# Designing a nanobody against 7-cyano-7-deazaguanine reductase

The target is a bacterial NADPH-dependent 7-cyano-7-deazaguanine reductase. Its site is a surface of strands bordered by loops and a helix.

Target sequence: MPSRPDKNLETFPNPTQERDYHIHMEIPEFTCLCPKTGQPDFATLILDYIPDKKCVELKSLKLYIWSFRDENAFHEAVTNRIVDDLATALQPRYLRLTAKFYVRGGIFTTVVAEHRHSGWTPLPSVDLFHFDSQPSTRG

Starting nanobody: QVQLQESGGGLVQAGGSLRLSCVASGRTSTIGIYVWFRQAPGKERKFVAAILRFNALYAESVKGRFTISRDNAKNTVHLQMNSLKPEDTAVYYCHSLSLEERKEYWGKGTQVTVSS

Computed backbone of the complex, before any changes:
Amino acid sequence: MPSRPDKNLETFPNPTQERDYHIHMEIPEFTCLCPKTGQPDFATLILDYIPDKKCVELKSLKLYIWSFRDENAFHEAVTNRIVDDLATALQPRYLRLTAKFYVRGGIFTTVVAEHRHSGWTPLPSVDLFHFDSQPSTRG
Amino acid sequence: QVQLQESGGGLVQAGGSLRLSCVASGRTSTIGIYVWFRQAPGKERKFVAAILRFNALYAESVKGRFTISRDNAKNTVHLQMNSLKPEDTAVYYCHSLSLEERKEYWGKGTQVTVSS
Repeated sequence: MPSRPDKNLETFPNPTQERDYHIHMEIPEFTCLCPKTGQPDFATLILDYIPDKKCVELKSLKLYIWSFRDENAFHEAVTNRIVDDLATALQPRYLRLTAKFYVRGGIFTTVVAEHRHSGWTPLPSVDLFHFDSQPSTRG
Repeated sequence: QVQLQESGGGLVQAGGSLRLSCVASGRTSTIGIYVWFRQAPGKERKFVAAILRFNALYAESVKGRFTISRDNAKNTVHLQMNSLKPEDTAVYYCHSLSLEERKEYWGKGTQVTVSS
């Protein structure tokens, strides 16, 4: 079906609210415009979140991400804007967005932004060796 | 190593059409994005169009006139240029981006000249 960009984020009820569980999503085709040159910037986004009452609907997320393709934005600003929009729509216990931008001026930039519900006390988590929500270098 | 080779440039009358091709060779499986840029003499390179796995993007100056497409079986990207104008005159460069390899590649360019 043909799709149009849309900033509206649809949600559905979290089917398992009594458990902290992680949702990991890879979004390989993020695009926005460089504010200085007007040319496109490209990134892969990695979204990790622990839902509270709501989960994001995937088609809506796809259209929301696509809606940035014609917007001028610094890497730092757009990454934080997306975190703020998702946090508002989902009110998650935890959310992290990692934006891996393709080269600009010889530099590959990764921006990591997090949202944590202020009242959330995490239960013991599963230690997953390859959980990509961590920003630190792993050896 | 990836090598990009453009073809299909030439001289055309205003209002005419050209189809540019870019053939990628080497270890092309990691290329996520192909981009066409163009450069007029003494000017900076400017974005024309990009094709990702699922989406295409166009500079405003070429929307409705140019179409980018890719044939993954042949590792080839095309730029169909219709309704050409003298301001489209430039060297057109094929460009590819690999996030996994953290590399970008450029072709040598193909000249497009649009006469009035």

Numbering is sequential along each chain, not by antibody convention. Initially, the binder's CDR2 hydrogen-bonds to target Glu29, while nonpolar side chains from all three CDRs cover target Phe42 and Tyr102. All structures and outcomes here are inferred from computational predictions, not measured.

## 1. N55Y and E104T

Binder Asn55 in CDR2 hydrogen-bonds to target Glu29, and Glu104 in CDR3 touches target Val103. Against the target, N55Y with E104T makes for a worse predicted binder. Tyr55 reaches target Thr31 and Trp66 but gives up Glu29, and Thr104 finds no steady partner. The new contacts probably fail to repay those lost.

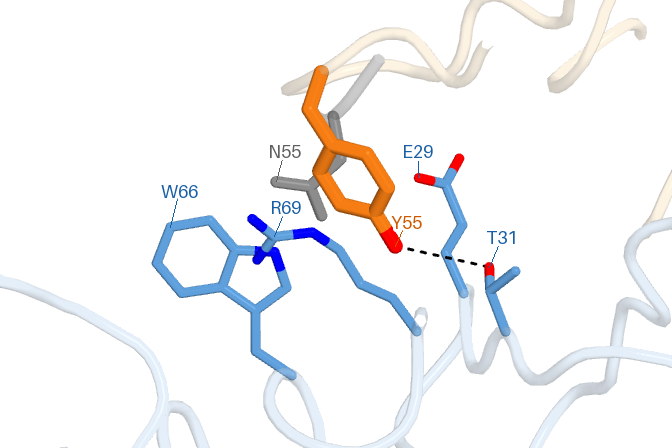
N55Y near target Glu29, Thr31 and Trp66, with the old side chain gray, the new one orange and target residues blue. In every panel, a dashed line is a polar contact in that particular model; the text counts only contacts that most of the models share.

## 2. L52N and R102T

Binder Leu52 in CDR2 rests on target Glu29 and Phe42, and Arg102 in CDR3 on target Phe108. Predicted binding strength for this variant is far lower than for the starting design. No reliable pose emerges, though asparagine may be too small and polar to cover Phe42.

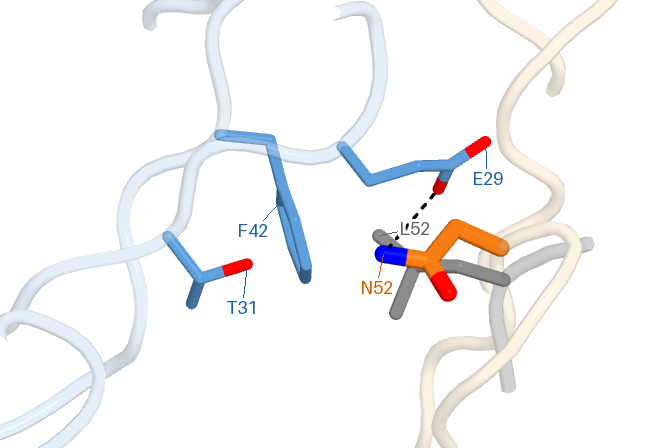
L52N beside target Glu29, Thr31 and Phe42.

## 3. I33M and R53Q

Binder Ile33 in CDR1 contacts target Phe42 and Tyr102, while Arg53 in CDR2 makes a backbone hydrogen bond to target Glu29. The prediction for this pair is probable impairment. Both replacements keep those contacts, but binder Leu97 leaves Phe42, perhaps because flexible methionine disturbs the shared packing.

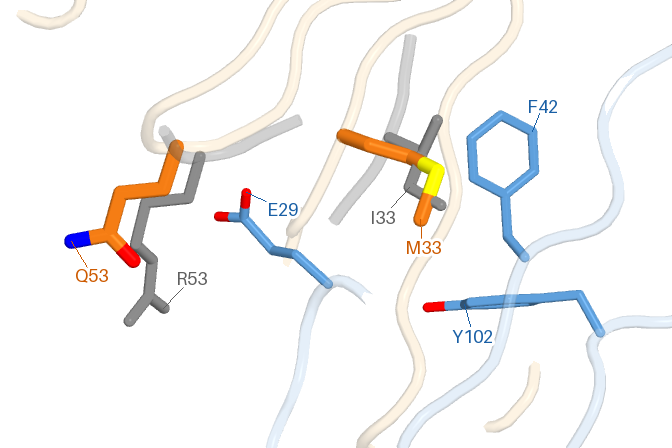
I33M and R53Q with target Glu29, Phe42 and Tyr102.

## 4. L52F and S98G

Binder Leu52 lies against target Glu29 and Phe42, whereas Ser98 in CDR3 only grazes target Tyr102. Together, the changes are predicted to weaken binding. The contacts stay the same and do not explain this, although glycine may loosen CDR3.

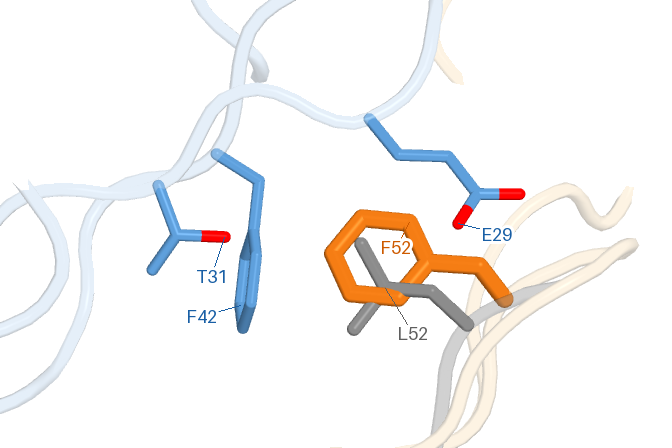
L52F near target Glu29, Thr31 and Phe42.

## 5. I33P and R53F

Still in the starting design, Ile33 touches target Phe42 and Tyr102, and Arg53 has its backbone bond to target Glu29. When both changes are applied, modelled contact with the target should strengthen. The old contacts persist, Phe53 adds packing against target Pro28, and framework Phe37 meets target Gln39. An aromatic ring on Pro28, a stiffer CDR1 or both may help. Both changes are carried forward.

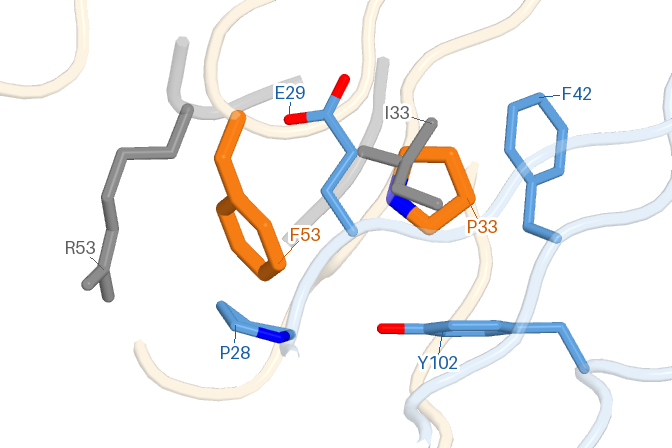
I33P and R53F with target Pro28, Glu29, Phe42 and Tyr102.

## 6. G32K and L57F

Binder Gly32 in CDR1 brushes target Tyr102, and Leu57 in CDR2 contacts target Thr31 and Arg69. The changes make for a much worse predicted binder than the best design so far. Lys32 stays peripheral, while Phe57 trades Arg69 for target Pro40 and Phe42. Binder Val35 loses Phe42 and Phe53 its backbone bond to target Glu29, suggesting that the loops are displaced.

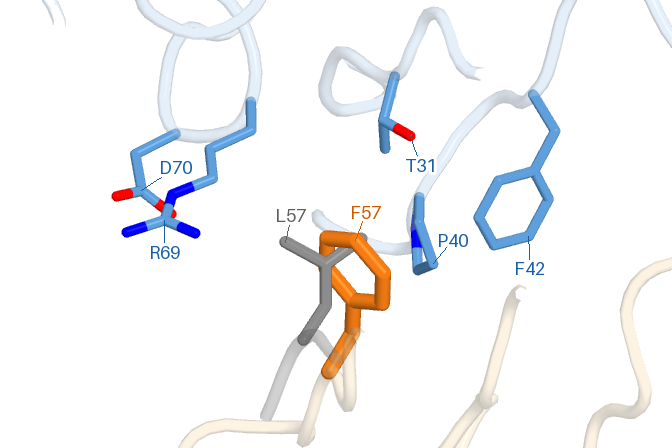
L57F among target Thr31, Pro40, Phe42 and Arg69.

## 7. P33V and F54G

Binder Pro33 covers target Phe42 and Tyr102, and Phe54 in CDR2 holds target Glu29 through packing and a backbone bond. Computed binding strength seems lower than for the best design so far. Val33 keeps both aromatic partners, but Gly54 disengages and its neighbours lose their backbone bonds to Glu29. Glycine plausibly slackens CDR2, despite a new backbone bond from binder Ala56 to target Arg69.

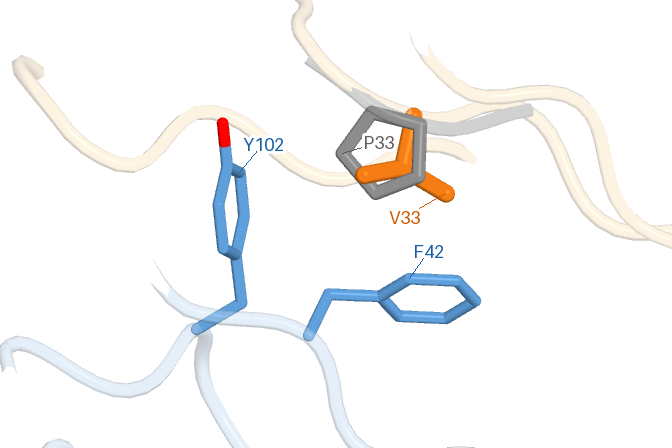
P33V beside target Phe42 and Tyr102.

## 8. L52T and F53N

Binder Leu52 touches target Glu29 and Phe42, while Phe53 rests on target Pro28 and bonds to Glu29. The predicted effect is a large impairment. Thr52 retains only Phe42. Asn53 leaves Pro28 and adds a hydrogen bond to Glu29, but binder Phe54 and Asn55 lose their backbone bonds there. Smaller polar residues seem to support this loop poorly.

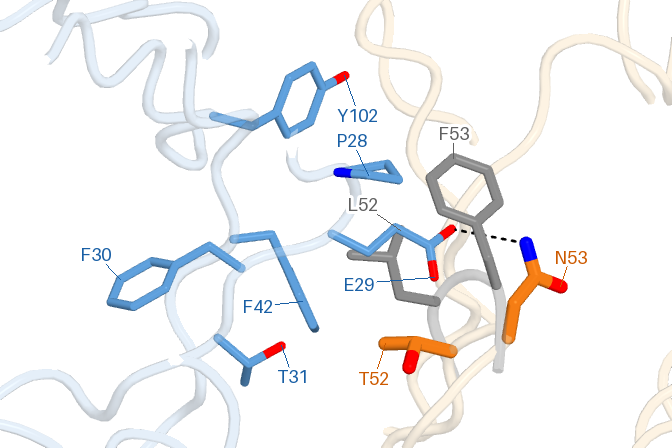
L52T and F53N with target Pro28, Glu29 and Phe42.

## 9. L52H and L97F

Binder Leu52 contacts target Glu29 and Phe42, and Leu97 in CDR3 contacts target Phe42 and Tyr102. This step is predicted to weaken binding greatly. Phe97 keeps both partners, but His52 leaves Glu29, and binder Phe53 and Asn55 lose hydrogen bonds to it. The more polar histidine may unsettle CDR2, though crowding by Phe97 could contribute.

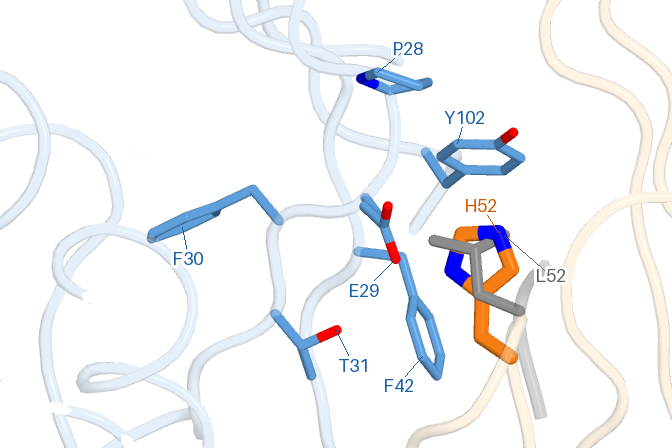
L52H near target Glu29, Phe42 and Tyr102.

## 10. L57K and L99I

Binder Leu57 sits against target Thr31 and Arg69, and Leu99 in CDR3 against target Lys100 and Tyr102. With these changes, contact with the target is expected to weaken sharply. The binder cannot be placed with confidence, so repulsion between Lys57 and target Arg69 is only a possible reason.

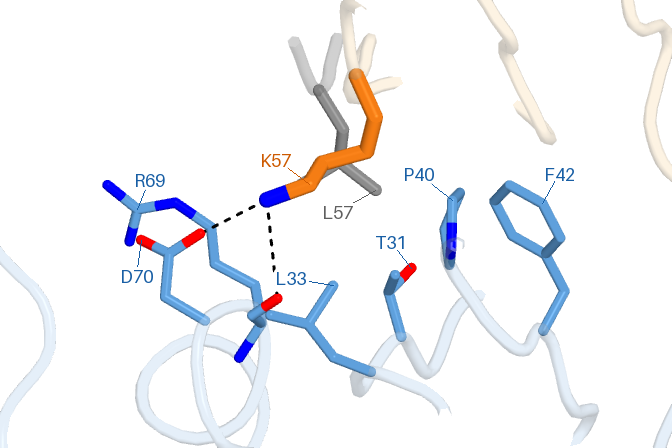
L57K near target Thr31, Arg69 and Asp70.

## 11. L52K and L57M

Binder Leu52 meets target Glu29 and Phe42, and Leu57 meets target Thr31 and Arg69. The pair makes for a far worse binder in the model. Lys52 keeps Phe42 and hydrogen-bonds to the target backbone at Pro28 and Ala43, while Met57 touches target Thr31 and Pro40. Binder Phe53 and Phe54 lose their backbone bonds to Glu29, so accommodating the charge may distort CDR2.

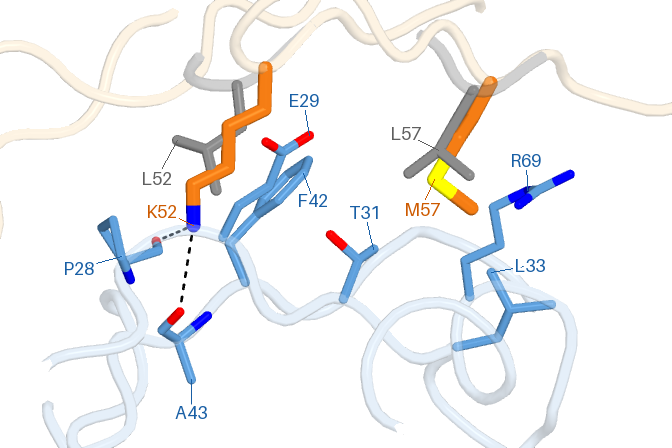
L52K and L57M with target Pro28, Thr31, Phe42 and Ala43.

## 12. F53L and L57E

Binder Phe53 engages target Pro28 and Glu29, and Leu57 touches target Thr31 and Arg69. Predicted binding strength is far below that of the best design so far. No dependable pose results. Although glutamate could in principle pair with Arg69, lost nonpolar surface at either position may matter more.

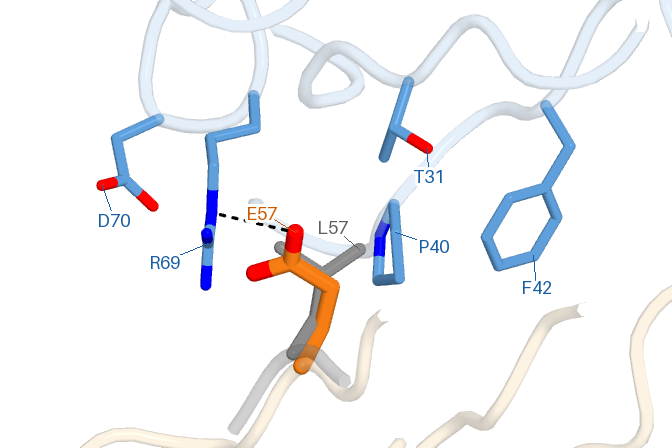
L57E near target Thr31, Arg69 and Asp70.

## 13. P33Q and L57H

Binder Pro33 lies on target Phe42 and Tyr102, and Leu57 on target Thr31 and Arg69. The computed verdict is probable severe impairment. The new contacts are too uncertain to read, but both changes put polar groups where nonpolar packing seems preferred.

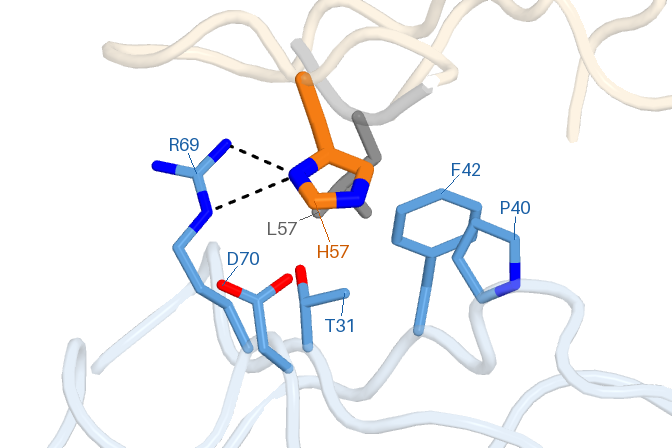
L57H among target Thr31, Pro40 and Arg69.

## 14. L52F and A56T

Binder Leu52 contacts target Glu29 and Phe42, while Ala56 in CDR2 scarcely reaches target Arg69. These changes are predicted to strengthen binding greatly, and both are carried forward. Phe52 keeps its partners and adds target Tyr102, while Thr56 stays marginal. Binder Phe54 gains target Trp66 and Asn55 hydrogen-bonds to Arg69, though Leu57 leaves target Thr31.

The larger ring plausibly bridges target Phe42 and Tyr102. However, L52F fares worse in step 4, with S98G and without Pro33 and Phe53, so context appears to matter and Thr56 may share the credit.

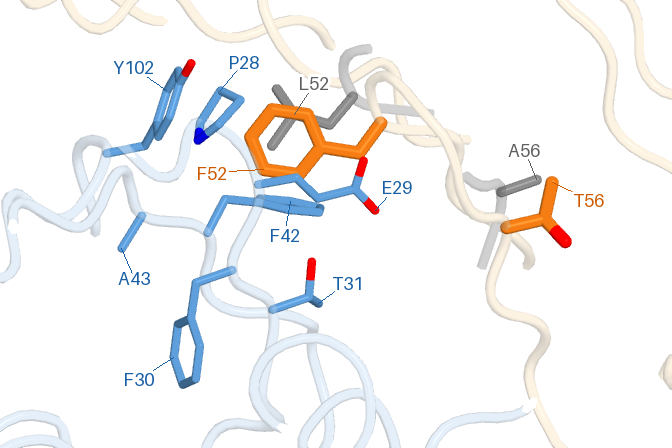
L52F and A56T with target Glu29, Phe42 and Tyr102.

## 15. G32P and L99Q

Binder Gly32 skims target Tyr102, and Leu99 rests on target Lys100 and Tyr102. With both replaced, modelled contact should weaken markedly. Gln99 keeps Tyr102 and hydrogen-bonds to target Thr44 and the Lys100 backbone, while Pro32 has no lasting contact. Binder Phe53 loses its bond to target Glu29, and Phe54 its packing on Glu29 and Trp66, suggesting a shift that spreads to CDR2.

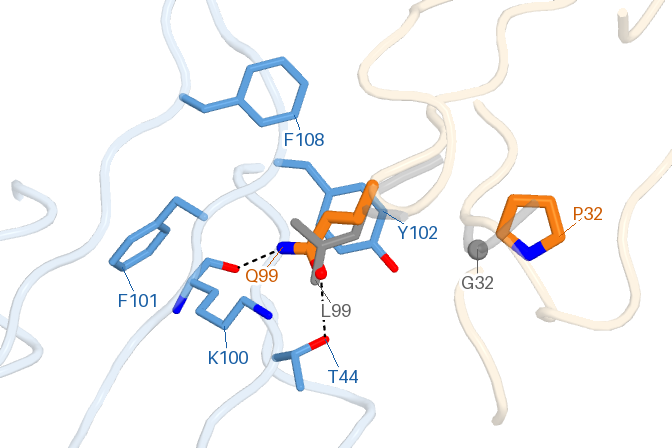
L99Q and G32P with target Thr44, Lys100 and Tyr102.

## 16. G32K and F52L

Binder Gly32 lightly touches target Tyr102, and Phe52 spans target Glu29, Phe42 and Tyr102. The changes make for a much worse predicted binder. Lys32 adds no contact and Leu52 misses Tyr102, while binder Phe54 loses target Trp66 and Asn55 its bond to target Arg69. This fits a role for the ring at 52, but G32K also accompanies the large loss in step 6.

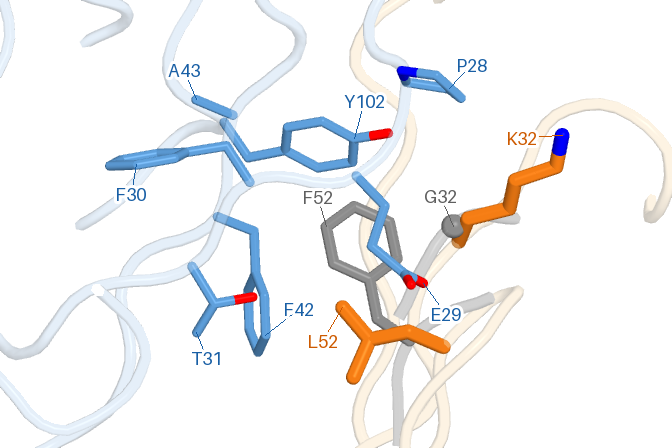
F52L and G32K with target Glu29, Phe42 and Tyr102.

## What the target wants from a binder

The best design overall comes from step 14. It carries I33P, L52F, R53F and A56T, has a confidently modelled interface and is predicted to bind far better than the start.

Final sequence: QVQLQESGGGLVQAGGSLRLSCVASGRTSTIGPYVWFRQAPGKERKFVAAIFFFNTLYAESVKGRFTISRDNAKNTVHLQMNSLKPEDTAVYYCHSLSLEERKEYWGKGTQVTVSS

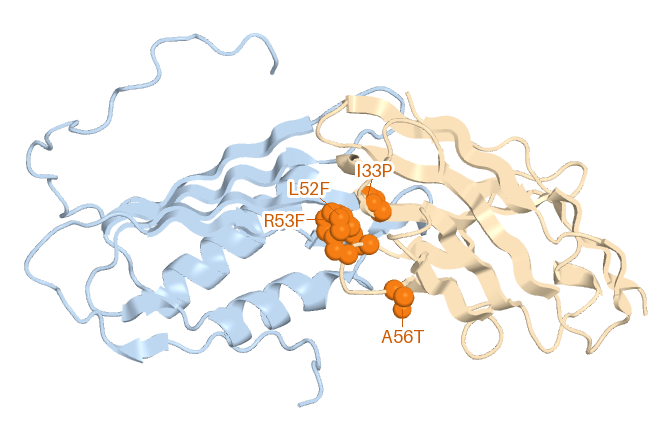
The final complex, with the target pale blue, the binder pale orange and side chains that differ from the start as orange spheres.

The predictions favor a nonpolar cover over target Phe42 and Tyr102, supplied by binder Pro33, Val35, Ala50, Phe52, Leu97 and Leu99. They also favor a CDR2 that keeps backbone hydrogen bonds from positions 53 to 55 to target Glu29, with aromatic rings at 53 and 54 against target Pro28 and Trp66, and asparagine at 55 bonding to target Glu29 and Arg69. Binder Phe37, Phe47 and Leu57 add packing around target Gln39 and Pro40.

The predictions disfavor designs with polar or charged residues at binder position 52, glycine at 54, or the tested replacements for Gly32 and Leu57, although paired changes leave each individual effect uncertain. New side-chain hydrogen bonds do not appear to compensate for losing the backbone bonds to target Glu29.